How does a protein grip a surface where long, flexible, charged side chains are mixed in with small hydrophobic patches? That is the problem posed by this site on a bacterial four helix bundle protein, where arginines and a few acidic residues lie among leucines, alanines and a methionine. Covering the nonpolar parts means displacing water from the charges beside them, which then need new partners.

The target sequence: MDEQQFQQRTKALALRVIRMADALPPRLAARVIGRQIVRSATSVAANYRAACRARARPRAMAHKLDIVLEEADETLFWLDMIVDAGLLPKERLTDLRREANEIVAMTVSSLHTLRTRLKG

The starting binder, a 116-residue nanobody: QVQLQESGGGLVQPGGSLRLSCAASGDIRNIDQVGWYRQSPGKQRELVATITSGGYTYHVYSVKGRFTISRENAKNAWYLQMNSLKPEDTGVYYCHAQDFKFGPSWGQGTQVTVSS

Structure prediction before any mutation:
Amino acid sequence: MDEQQFQQRTKALALRVIRMADALPPRLAARVIGRQIVRSATSVAANYRAACRARARPRAMAHKLDIVLEEADETLFWLDMIVDAGLLPKERLTDLRREANEIVAMTVSSLHTLRTRLKG
Amino acid sequence: QVQLQESGGGLVQPGGSLRLSCAASGDIRNIDQVGWYRQSPGKQRELVATITSGGYTYHVYSVKGRFTISRENAKNAWYLQMNSLKPEDTGVYYCHAQDFKFGPSWGQGTQVTVSS
């Protein structure tokens, strides 16, 4: 995996989530869910950066990637919640959700590779 | 809402180059991301490259190093520079703009054919 490219993608995801949150309607549910998804999406980017900084320490790197995975999956959950709660139409979130899901998939793949190396 | 118009497609030999253009009109202030997608005969439309409003780019593995997405802010235009073209790059190329406030927009598509 190209760590520089993935770091850029996770940061770009976070910025896109921030822009999406600014488009949410002025409702209490939207404000609450907006705070949650912004927190989780920015955490993805921050923890992936931390994982890259831990690359010489594979167990520490794996720990950070576990956090990336958890936060990326939570970001997906909040995107689904936004659609299910009727806060934005599904078609406005399709590309953002696809990117979040790809980040989950690549994080899973990275963890698998790293843990395989740790075993032997 | 945003209207998109692609141009620059055509017939080219393997190894050749093309530059696709996507011109936007309408209210572009809320565009989050622009992407190029392509559709080969009998296949689903697939992502090729994206550029965010912040300038972050992504290219799928099959085109990385050969294709470059870019933006010209002064002209409200986006480009896909396609070098080292292969027959598998053949398809209809679509410009796509993501907008969280007003929804996505698609262009009409431009044909790219890579054949000897």
């Amino acid at each position: 995996m190209d760590e520089q490219q993935f770091q850029q993608r996770t940061k770009a995801l976070a910025l896109r989530v921030i822009r999406m949150a600014d488009a949410l309607p002025p409702r209490l549910a939207a404000r609450v869910i907006g705070r949650q998804i912004v927190r989780s999406a920015t955490s993805v980017a921050a923890n992936y950066r931390a994982a890259c900084r831990a690359r010489a320490r594979p167990r520490a790197m794996a720990h950070k990637l576990d956090i990336v995975l958890e936060e990326a999956d939570e970001t997906l959950f909040w995107l689904d919640m936004i659609v299910d709660a009727g806060l934005l139409p599904k078609e406005r979130l399709t590309d953002l959700r696809r990117e979040a899901n790809e980040i989950v998939a690549m994080t899973v793949s990275s963890l698998h590779t790293l843990r395989t190396r740790l075993k032997g | 809402q945003v209207q998109l118009q692609e141009s620059g497609g055509g017939l080219v030999q393997p190894g050749g180059s093309l530059r696709l253009s996507c011109a936007a009109s309408g209210d572009i202030r809320n565009i989050d991301q622009v992407g190029w997608y392509r559709q080969s005969p009998g296949k689903q439309r697939e992502l090729v490259a994206t550029i965010t409003s912040g300038g972050y780019t992504y290219h799928v593995y099959s085109v990385k190093g050969r294709f470059t997405i870019s933006r010209e802010n002064a002209k409200n235009a986006w480009y896909l520079q396609m070098n080292s073209l292969k027959p598998e790059d053949t398809g209809v190329y679509y410009c796509h703009a993501q907008d969280f406030k007003f929804g996505p927009s698609w262009g009409q598509g431009t044909q790219v054919t890579v054949s000897s």

All structures and binding outcomes here come from computation, not measurement. Residues are numbered sequentially along each chain, not by an antibody scheme. Each trial modifies the best design so far, called the reference, and is compared with it.

What happens with T52W+Y58W+F100W, which puts tryptophans into the binder's CDR2 and CDR3 loops? The variant scores below the reference. Originally, binder Thr52 rests against target Arg16, Tyr58 against target Arg9, and Phe100 among target Arg19, Met20, Leu93 and Leu96. The variant cannot be placed reliably on the target. Crowding is plausible, though no single tryptophan can be blamed.

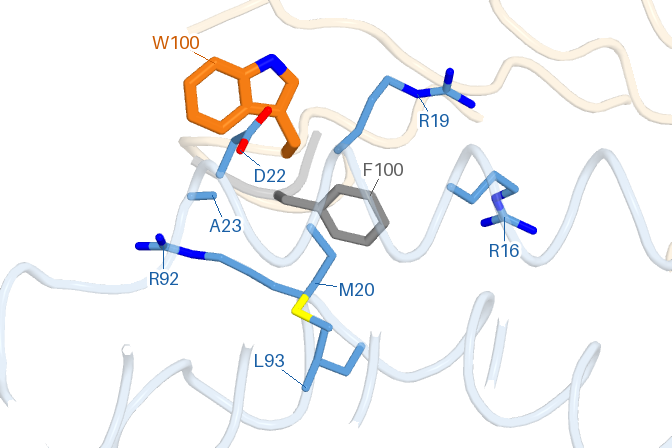
F100W on the earlier pose, with the old side chain gray, the new one orange, and target residues including Arg19, Met20 and Leu93 blue. These views use one predicted model apiece and draw its polar contacts as dashes; some don't hold up in repeat predictions, and the text doesn't count them.

Does F100Y, which adds just a hydroxyl, make a difference? It is predicted to be tolerated, scoring about level, and the reference stays. The pose is different, however: binder Tyr100 lies against target Arg97, giving up the Met20 patch and the backbone hydrogen bond to target Arg92. A similar outcome need not mean a similar interface.

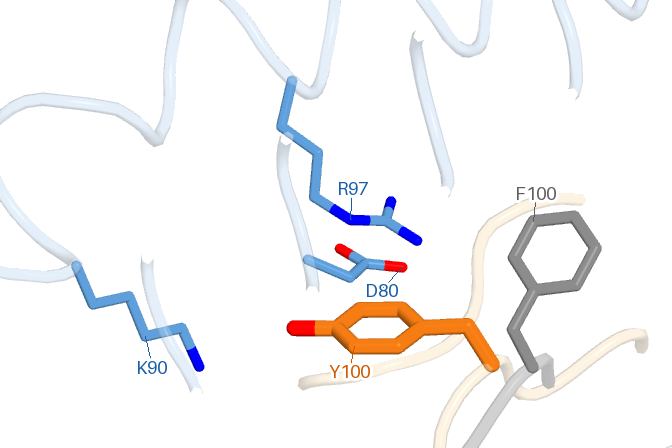
F100Y with the old binder laid onto the new pose, near target Asp80, Lys90 and Arg97.

How does Q33V fare in CDR1? It is a predicted loss. Binder Gln33 hydrogen-bonds to target Arg16, which valine's side chain cannot do, and no dependable binding mode emerges. The starting pose may rely on that bond.

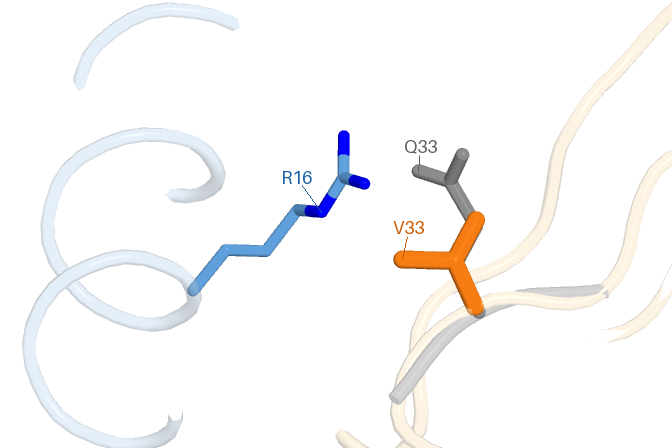
Q33V on the earlier pose, beside target Arg16.

What about D99K+F100M in CDR3? The pair is predicted to be damaging. Binder Asp99 only grazes target Arg92, but lysine would bring a like charge toward it, while methionine replaces the flat ring of binder Phe100 with a flexible chain. Either could explain why the variant's position on the target is uncertain.

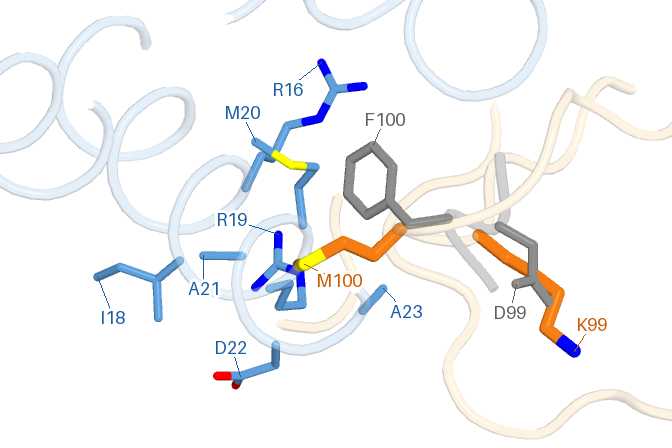
D99K+F100M on the earlier pose, with target Arg16, Arg19, Met20 and Ala23.

How does a more polar CDR3, Q98R+F100D+P104N, compare? It scores below the reference. Binder Gln98 had hydrogen-bonded to the backbone of target Arg92, and Pro104 had leaned on target Glu91; now no convincing complex forms. Burying aspartate among the target's methionine and leucines is probably costly, although the trial does not isolate it.

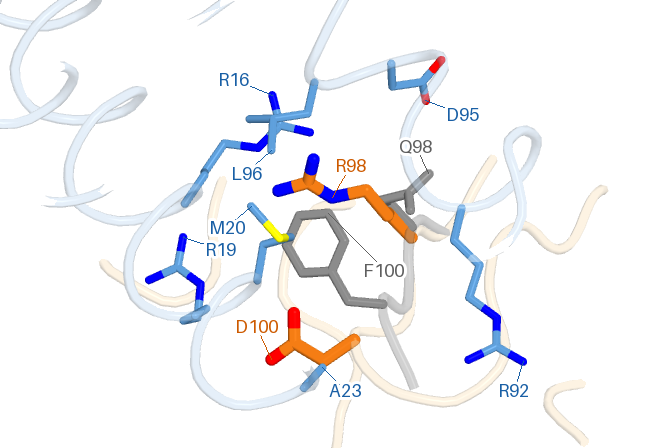
Q98R+F100D on the earlier pose, with target Met20, Arg92, Asp95 and Leu96.

And if polar groups are removed, with Y56F+Q98I? The result is a predicted loss. Binder Tyr56 lies along target Gln8, Lys11, Ala12 and Leu15, hydrogen-bonding to the lysine. Phenylalanine keeps the ring without the hydroxyl, and isoleucine lacks the amide that reached target Arg92. Those missing groups may be why the pose becomes unclear.

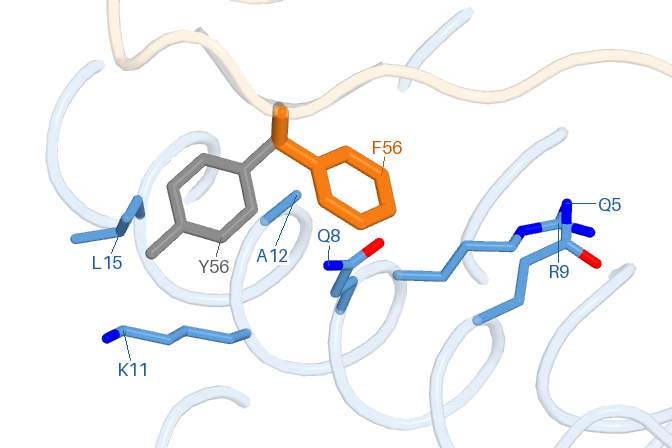
Y56F on the earlier pose, alongside target Gln8, Lys11, Ala12 and Leu15.

What does K101W do in CDR3? It is predicted to be damaging. Binder Lys101 bonds to target Arg92 through its own backbone, which tryptophan could in principle do too. Yet the variant finds no reliable placement, and the contacts do not explain why.

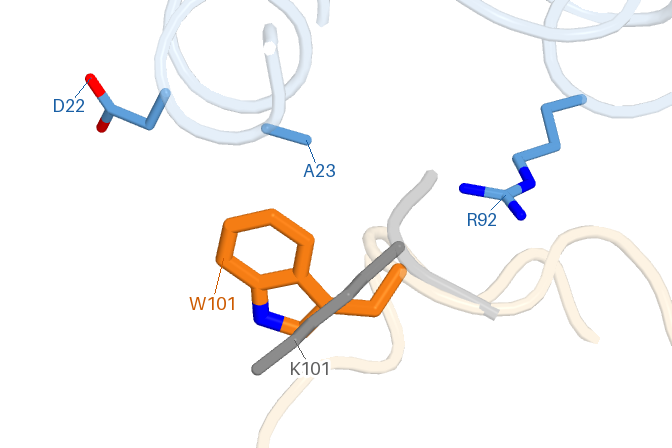
K101W on the earlier pose, near target Asp22, Ala23 and Arg92.

What is the effect of D32P in CDR1? This variant scores below the reference. Binder Asp32 forms salt bridges with target Arg16 and Arg19. Proline removes the charge and constrains the loop's backbone, and either effect might account for the lack of a well-defined complex.

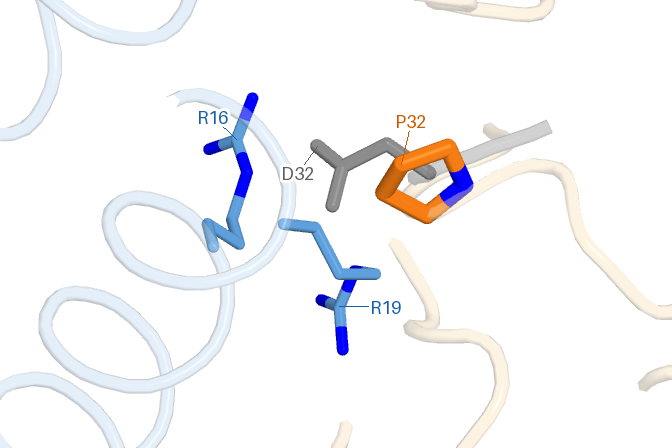
D32P on the earlier pose, facing target Arg16 and Arg19.

How does Q98D+F100V turn out? It brings a predicted loss, with no trustworthy pose. Unlike binder Gln98, aspartate cannot donate a side-chain hydrogen bond to the backbone of target Arg92. Valine is hydrophobic, but may be too short to cover the target's Met20 patch as phenylalanine does.

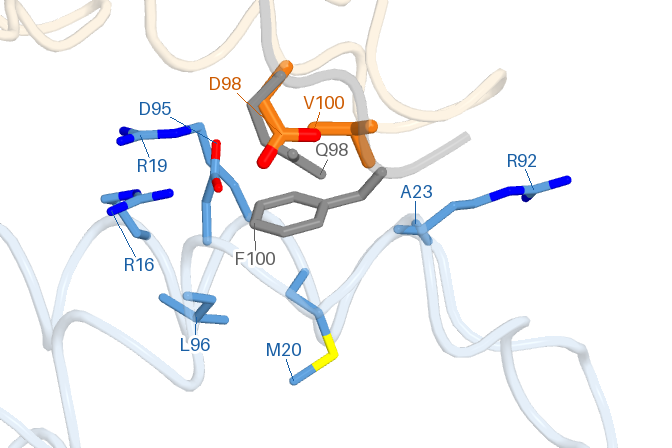
Q98D+F100V on the earlier pose, with target Met20, Arg92, Asp95 and Leu96.

What comes of D32Q+T52I+Y56F, spanning CDR1 and CDR2? Together they are predicted to be damaging, so the starting design is still the reference. The binder gives up the charge facing target Arg16 and Arg19, adds bulk beside Arg16, and loses the hydroxyl near target Lys11. Without a credible new pose, these effects are hard to weigh.

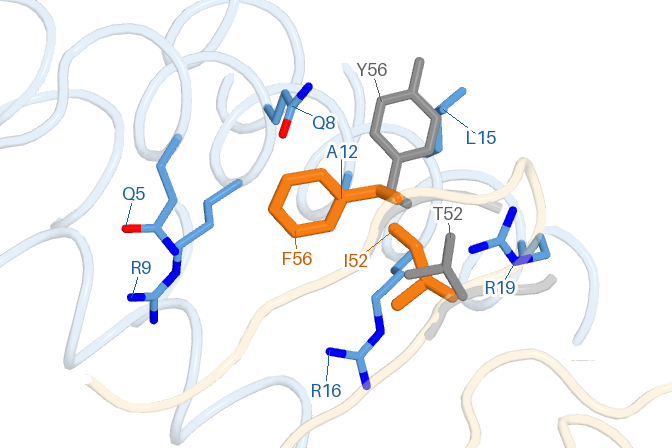
T52I+Y56F on the earlier pose, with target Gln8, Ala12, Leu15 and Arg16.

What happens when CDR2 takes S53Y+Y56Q+H59N? The variant scores above the reference and replaces it. Binder Tyr53 keeps serine's hydrogen bond to target Arg19 and also lies against that arginine and Leu15, plausibly a good match for a half-polar, half-greasy spot. Binder Gln56 now meets target Arg9 and hydrogen-bonds to Glu99, while binder position 59 makes no lasting contact before or after.

The pose also shifts. Binder Ile28 and Asn30 gain hydrogen bonds to target Arg19, while binder Asp32 loses its salt bridge to that residue and Gln98 its bond to target Arg92. The credit belongs to the set.

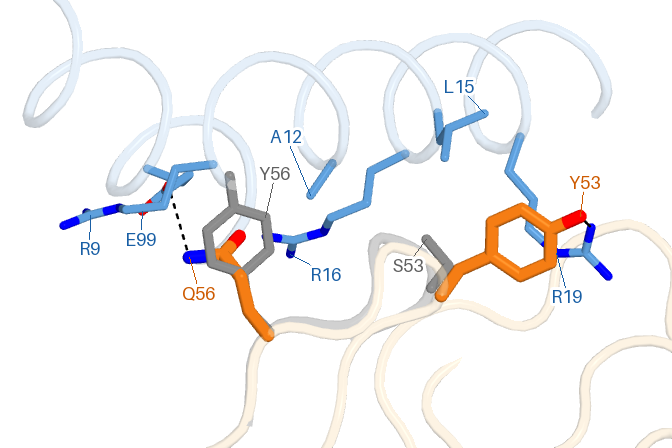
S53Y+Y56Q with the old binder laid onto the new pose, near target Arg9, Leu15, Arg19 and Glu99.

How does this reference respond to D99S+F102R? With a large predicted loss. Binder Asp99 and Phe102 only brush target Arg92, yet the variant has no settled binding mode. Removing an acid and adding an arginine may repel the target's arginines or reshape CDR3.

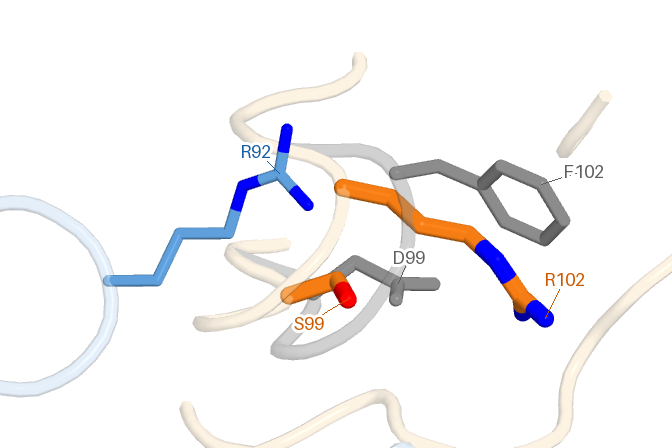
D99S+F102R on the earlier pose, beside target Arg92.

What do the aliphatic side chains of Q33I+G54L bring? A large predicted gain, and both are carried forward. Binder Gly54 had scarcely reached the target helix, whereas leucine settles onto target Ala12 and Leu15, probably burying nonpolar surface. Binder Ile33 sits against target Asp95. Unlike in the Q33V trial, the glutamine it replaces was making only glancing contacts, so there was perhaps less to lose.

Nearby, binder Tyr53 gains contact with target Arg16 and a hydrogen bond to the backbone of Leu15. The gain comes even though binder Ile28 and Asn30 lose their bonds and Asp32 approaches the like charge of target Asp95.

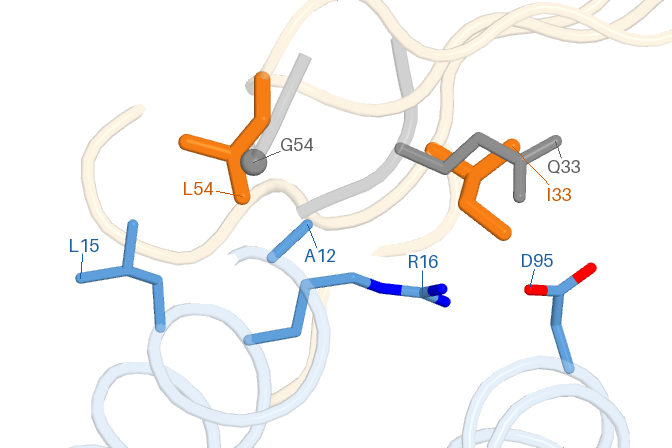
Q33I+G54L with target Ala12, Leu15, Arg16 and Asp95.

Does Q98N, shortening a CDR3 amide by one carbon, matter? It is predicted to be advantageous and becomes the reference. Binder Gln98 had been bonding to the backbone of target Glu91; asparagine bonds to the backbone of Arg92 instead, while still resting against that residue. The shorter reach seems to seat the binder better: its Pro104 meets target Glu91, its framework Leu47 meets target Arg98, and its Asp32 is no longer close to target Asp95.

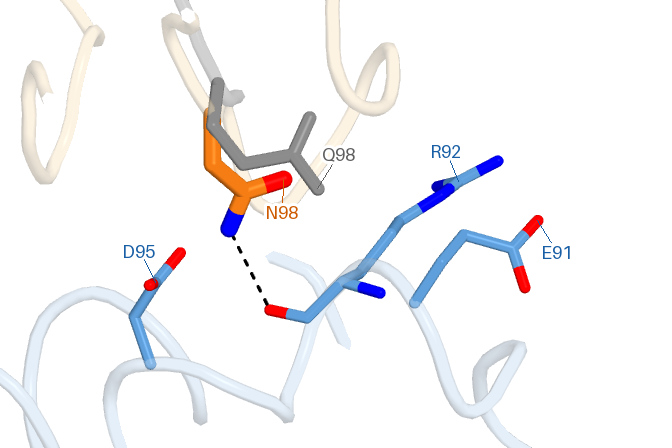
Q98N with target Glu91, Arg92 and Asp95.

What if CDR3 receives tyrosines, through N98Y+G103Y? The variant scores far below the reference. Binder Tyr98 loses asparagine's hold on target Arg92 and merely skims Glu91, while binder Tyr103 engages the target no more than glycine did. The contacts of binder Leu47 and Pro104 disappear too, suggesting that the added bulk unseats this side of the interface.

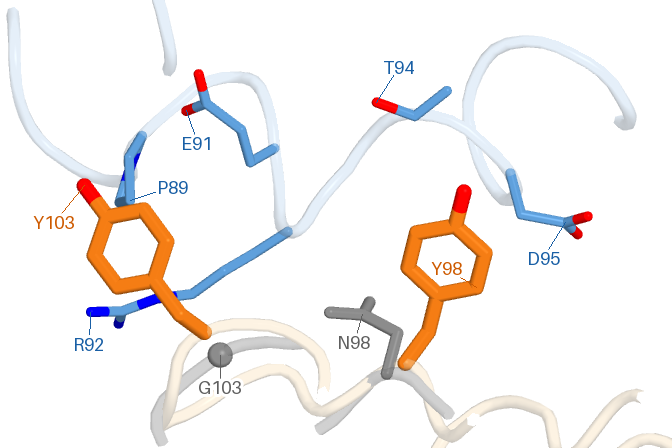
N98Y+G103Y with target Pro89, Glu91, Arg92 and Asp95.

Where does Y53S+Y58R+N98L lead? To a large predicted loss, with no clear pose. Serine removes the binder's ring from target Arg16 and Arg19, and leucine cannot reproduce the amide's bond to target Arg92. Binder Tyr58 had no persistent contact, but arginine there adds positive charge against an arginine-rich site. Any of these could contribute.

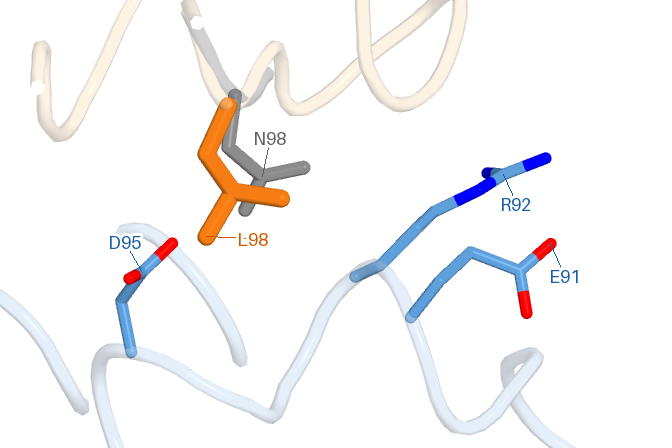
N98L on the earlier pose, near target Glu91, Arg92 and Asp95.

How do smaller CDR2 side chains, T52A+Y53Q+L54V, perform? They are predicted to be strongly damaging. Binder Ala52 still touches target Arg16, and Val54 reaches target Ala12, Leu15 and Arg16. Binder Gln53, however, retains only target Arg19, losing Arg16 and the bond to the Leu15 backbone. That makes the missing tyrosine a likely cause, though not an isolated one, and binder Leu47 also parts from target Arg98.

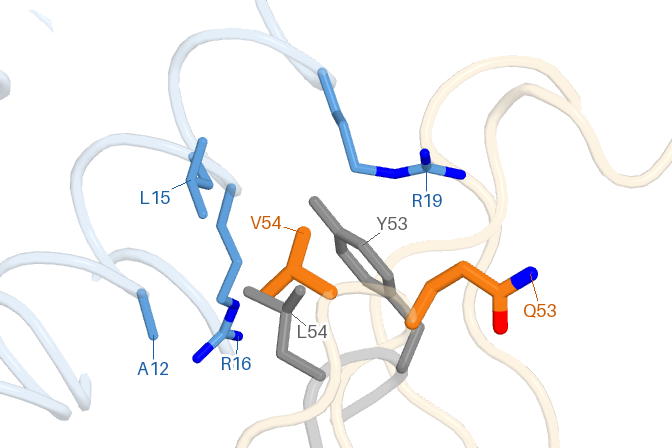
Y53Q+L54V with target Ala12, Leu15, Arg16 and Arg19.

What about T52L on its own? It scores far below the reference. Leucine contacts target Arg16 as threonine did, but elsewhere binder Leu47, Gln56 and Asn98 lose their packing against target Arg98, Ala12 and Arg92, respectively. The larger side chain may act as a wedge, keeping its own contact while loosening others.

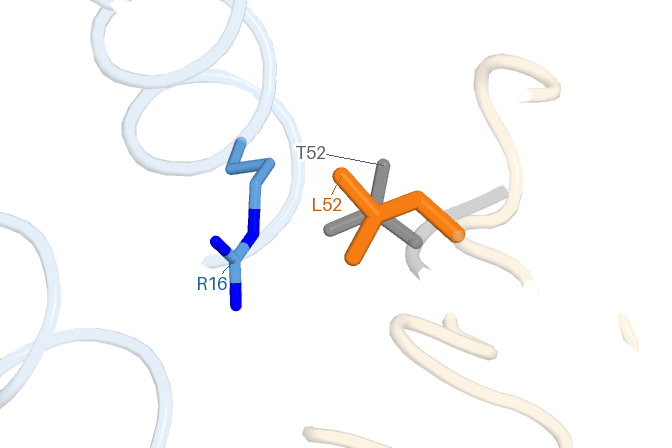
T52L beside target Arg16.

What follows from the charged residues of H96R+N98K+F100D? A large predicted loss, and the complex can no longer be modelled with confidence. Binder His96 had hardly met target Asp95, but Asn98 held target Arg92 and Phe100 covered the target's Met20 patch. Possible new salt bridges apparently do not make up for the amide and the ring.

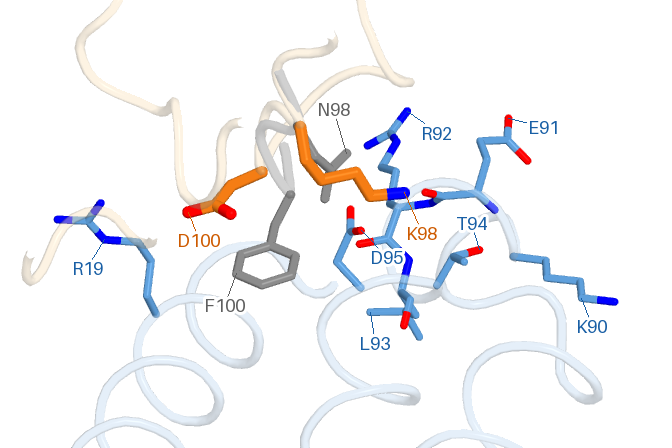
N98K+F100D on the earlier pose, with target Arg19, Glu91, Arg92 and Leu93.

The best design overall carries Q33I+S53Y+G54L+Y56Q+H59N+Q98N. It scores far above the start, and its interface is predicted with confidence.

Its sequence: QVQLQESGGGLVQPGGSLRLSCAASGDIRNIDIVGWYRQSPGKQRELVATITYLGQTYNVYSVKGRFTISRENAKNAWYLQMNSLKPEDTGVYYCHANDFKFGPSWGQGTQVTVSS

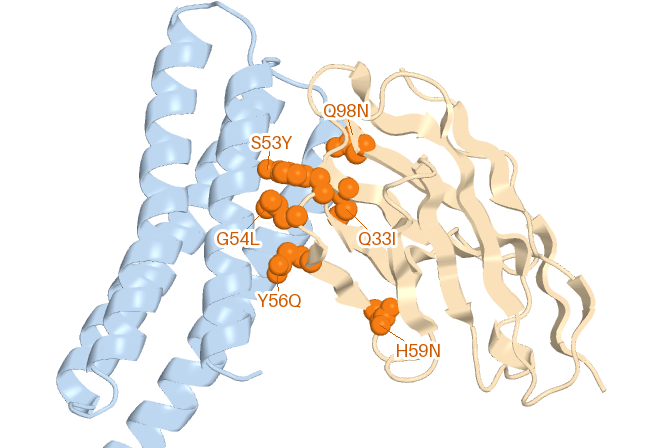
The whole final complex, with the target pale blue, the binder pale orange, and side chains that differ from the start as orange spheres.

The predictions favor a binder that covers the target's nonpolar patches, lies along its arginines and hydrogen-bonds to its backbone. In CDR3, that means phenylalanine at 100 against target Arg19, Met20, Arg92, Leu93 and Leu96, and a short amide at 98 bonding to the backbone of target Arg92. The binder's backbone at 100 and 101 holds that same arginine, while Pro104 and framework Leu47 add contacts with target Glu91 and Arg98.

In CDR2, they favor a compact threonine at 52, tyrosine at 53 across target Arg16 and Arg19, and leucine at 54 over target Ala12 and Leu15, with Gln56 alongside. In CDR1, they favor an acid at 32 paired with target Arg16 and, in this pose, isoleucine at 33. Of the retained changes, only Q98N is tested alone; the others are supported as groups.

The predictions argue against extra bulk at binder position 52, proline at 32 and tryptophan at 101. They also disfavor combinations that remove the rings at 53 or 100, replace the amide at 98, or add charged or bulky residues to CDR3, even at positions that make little contact with the target.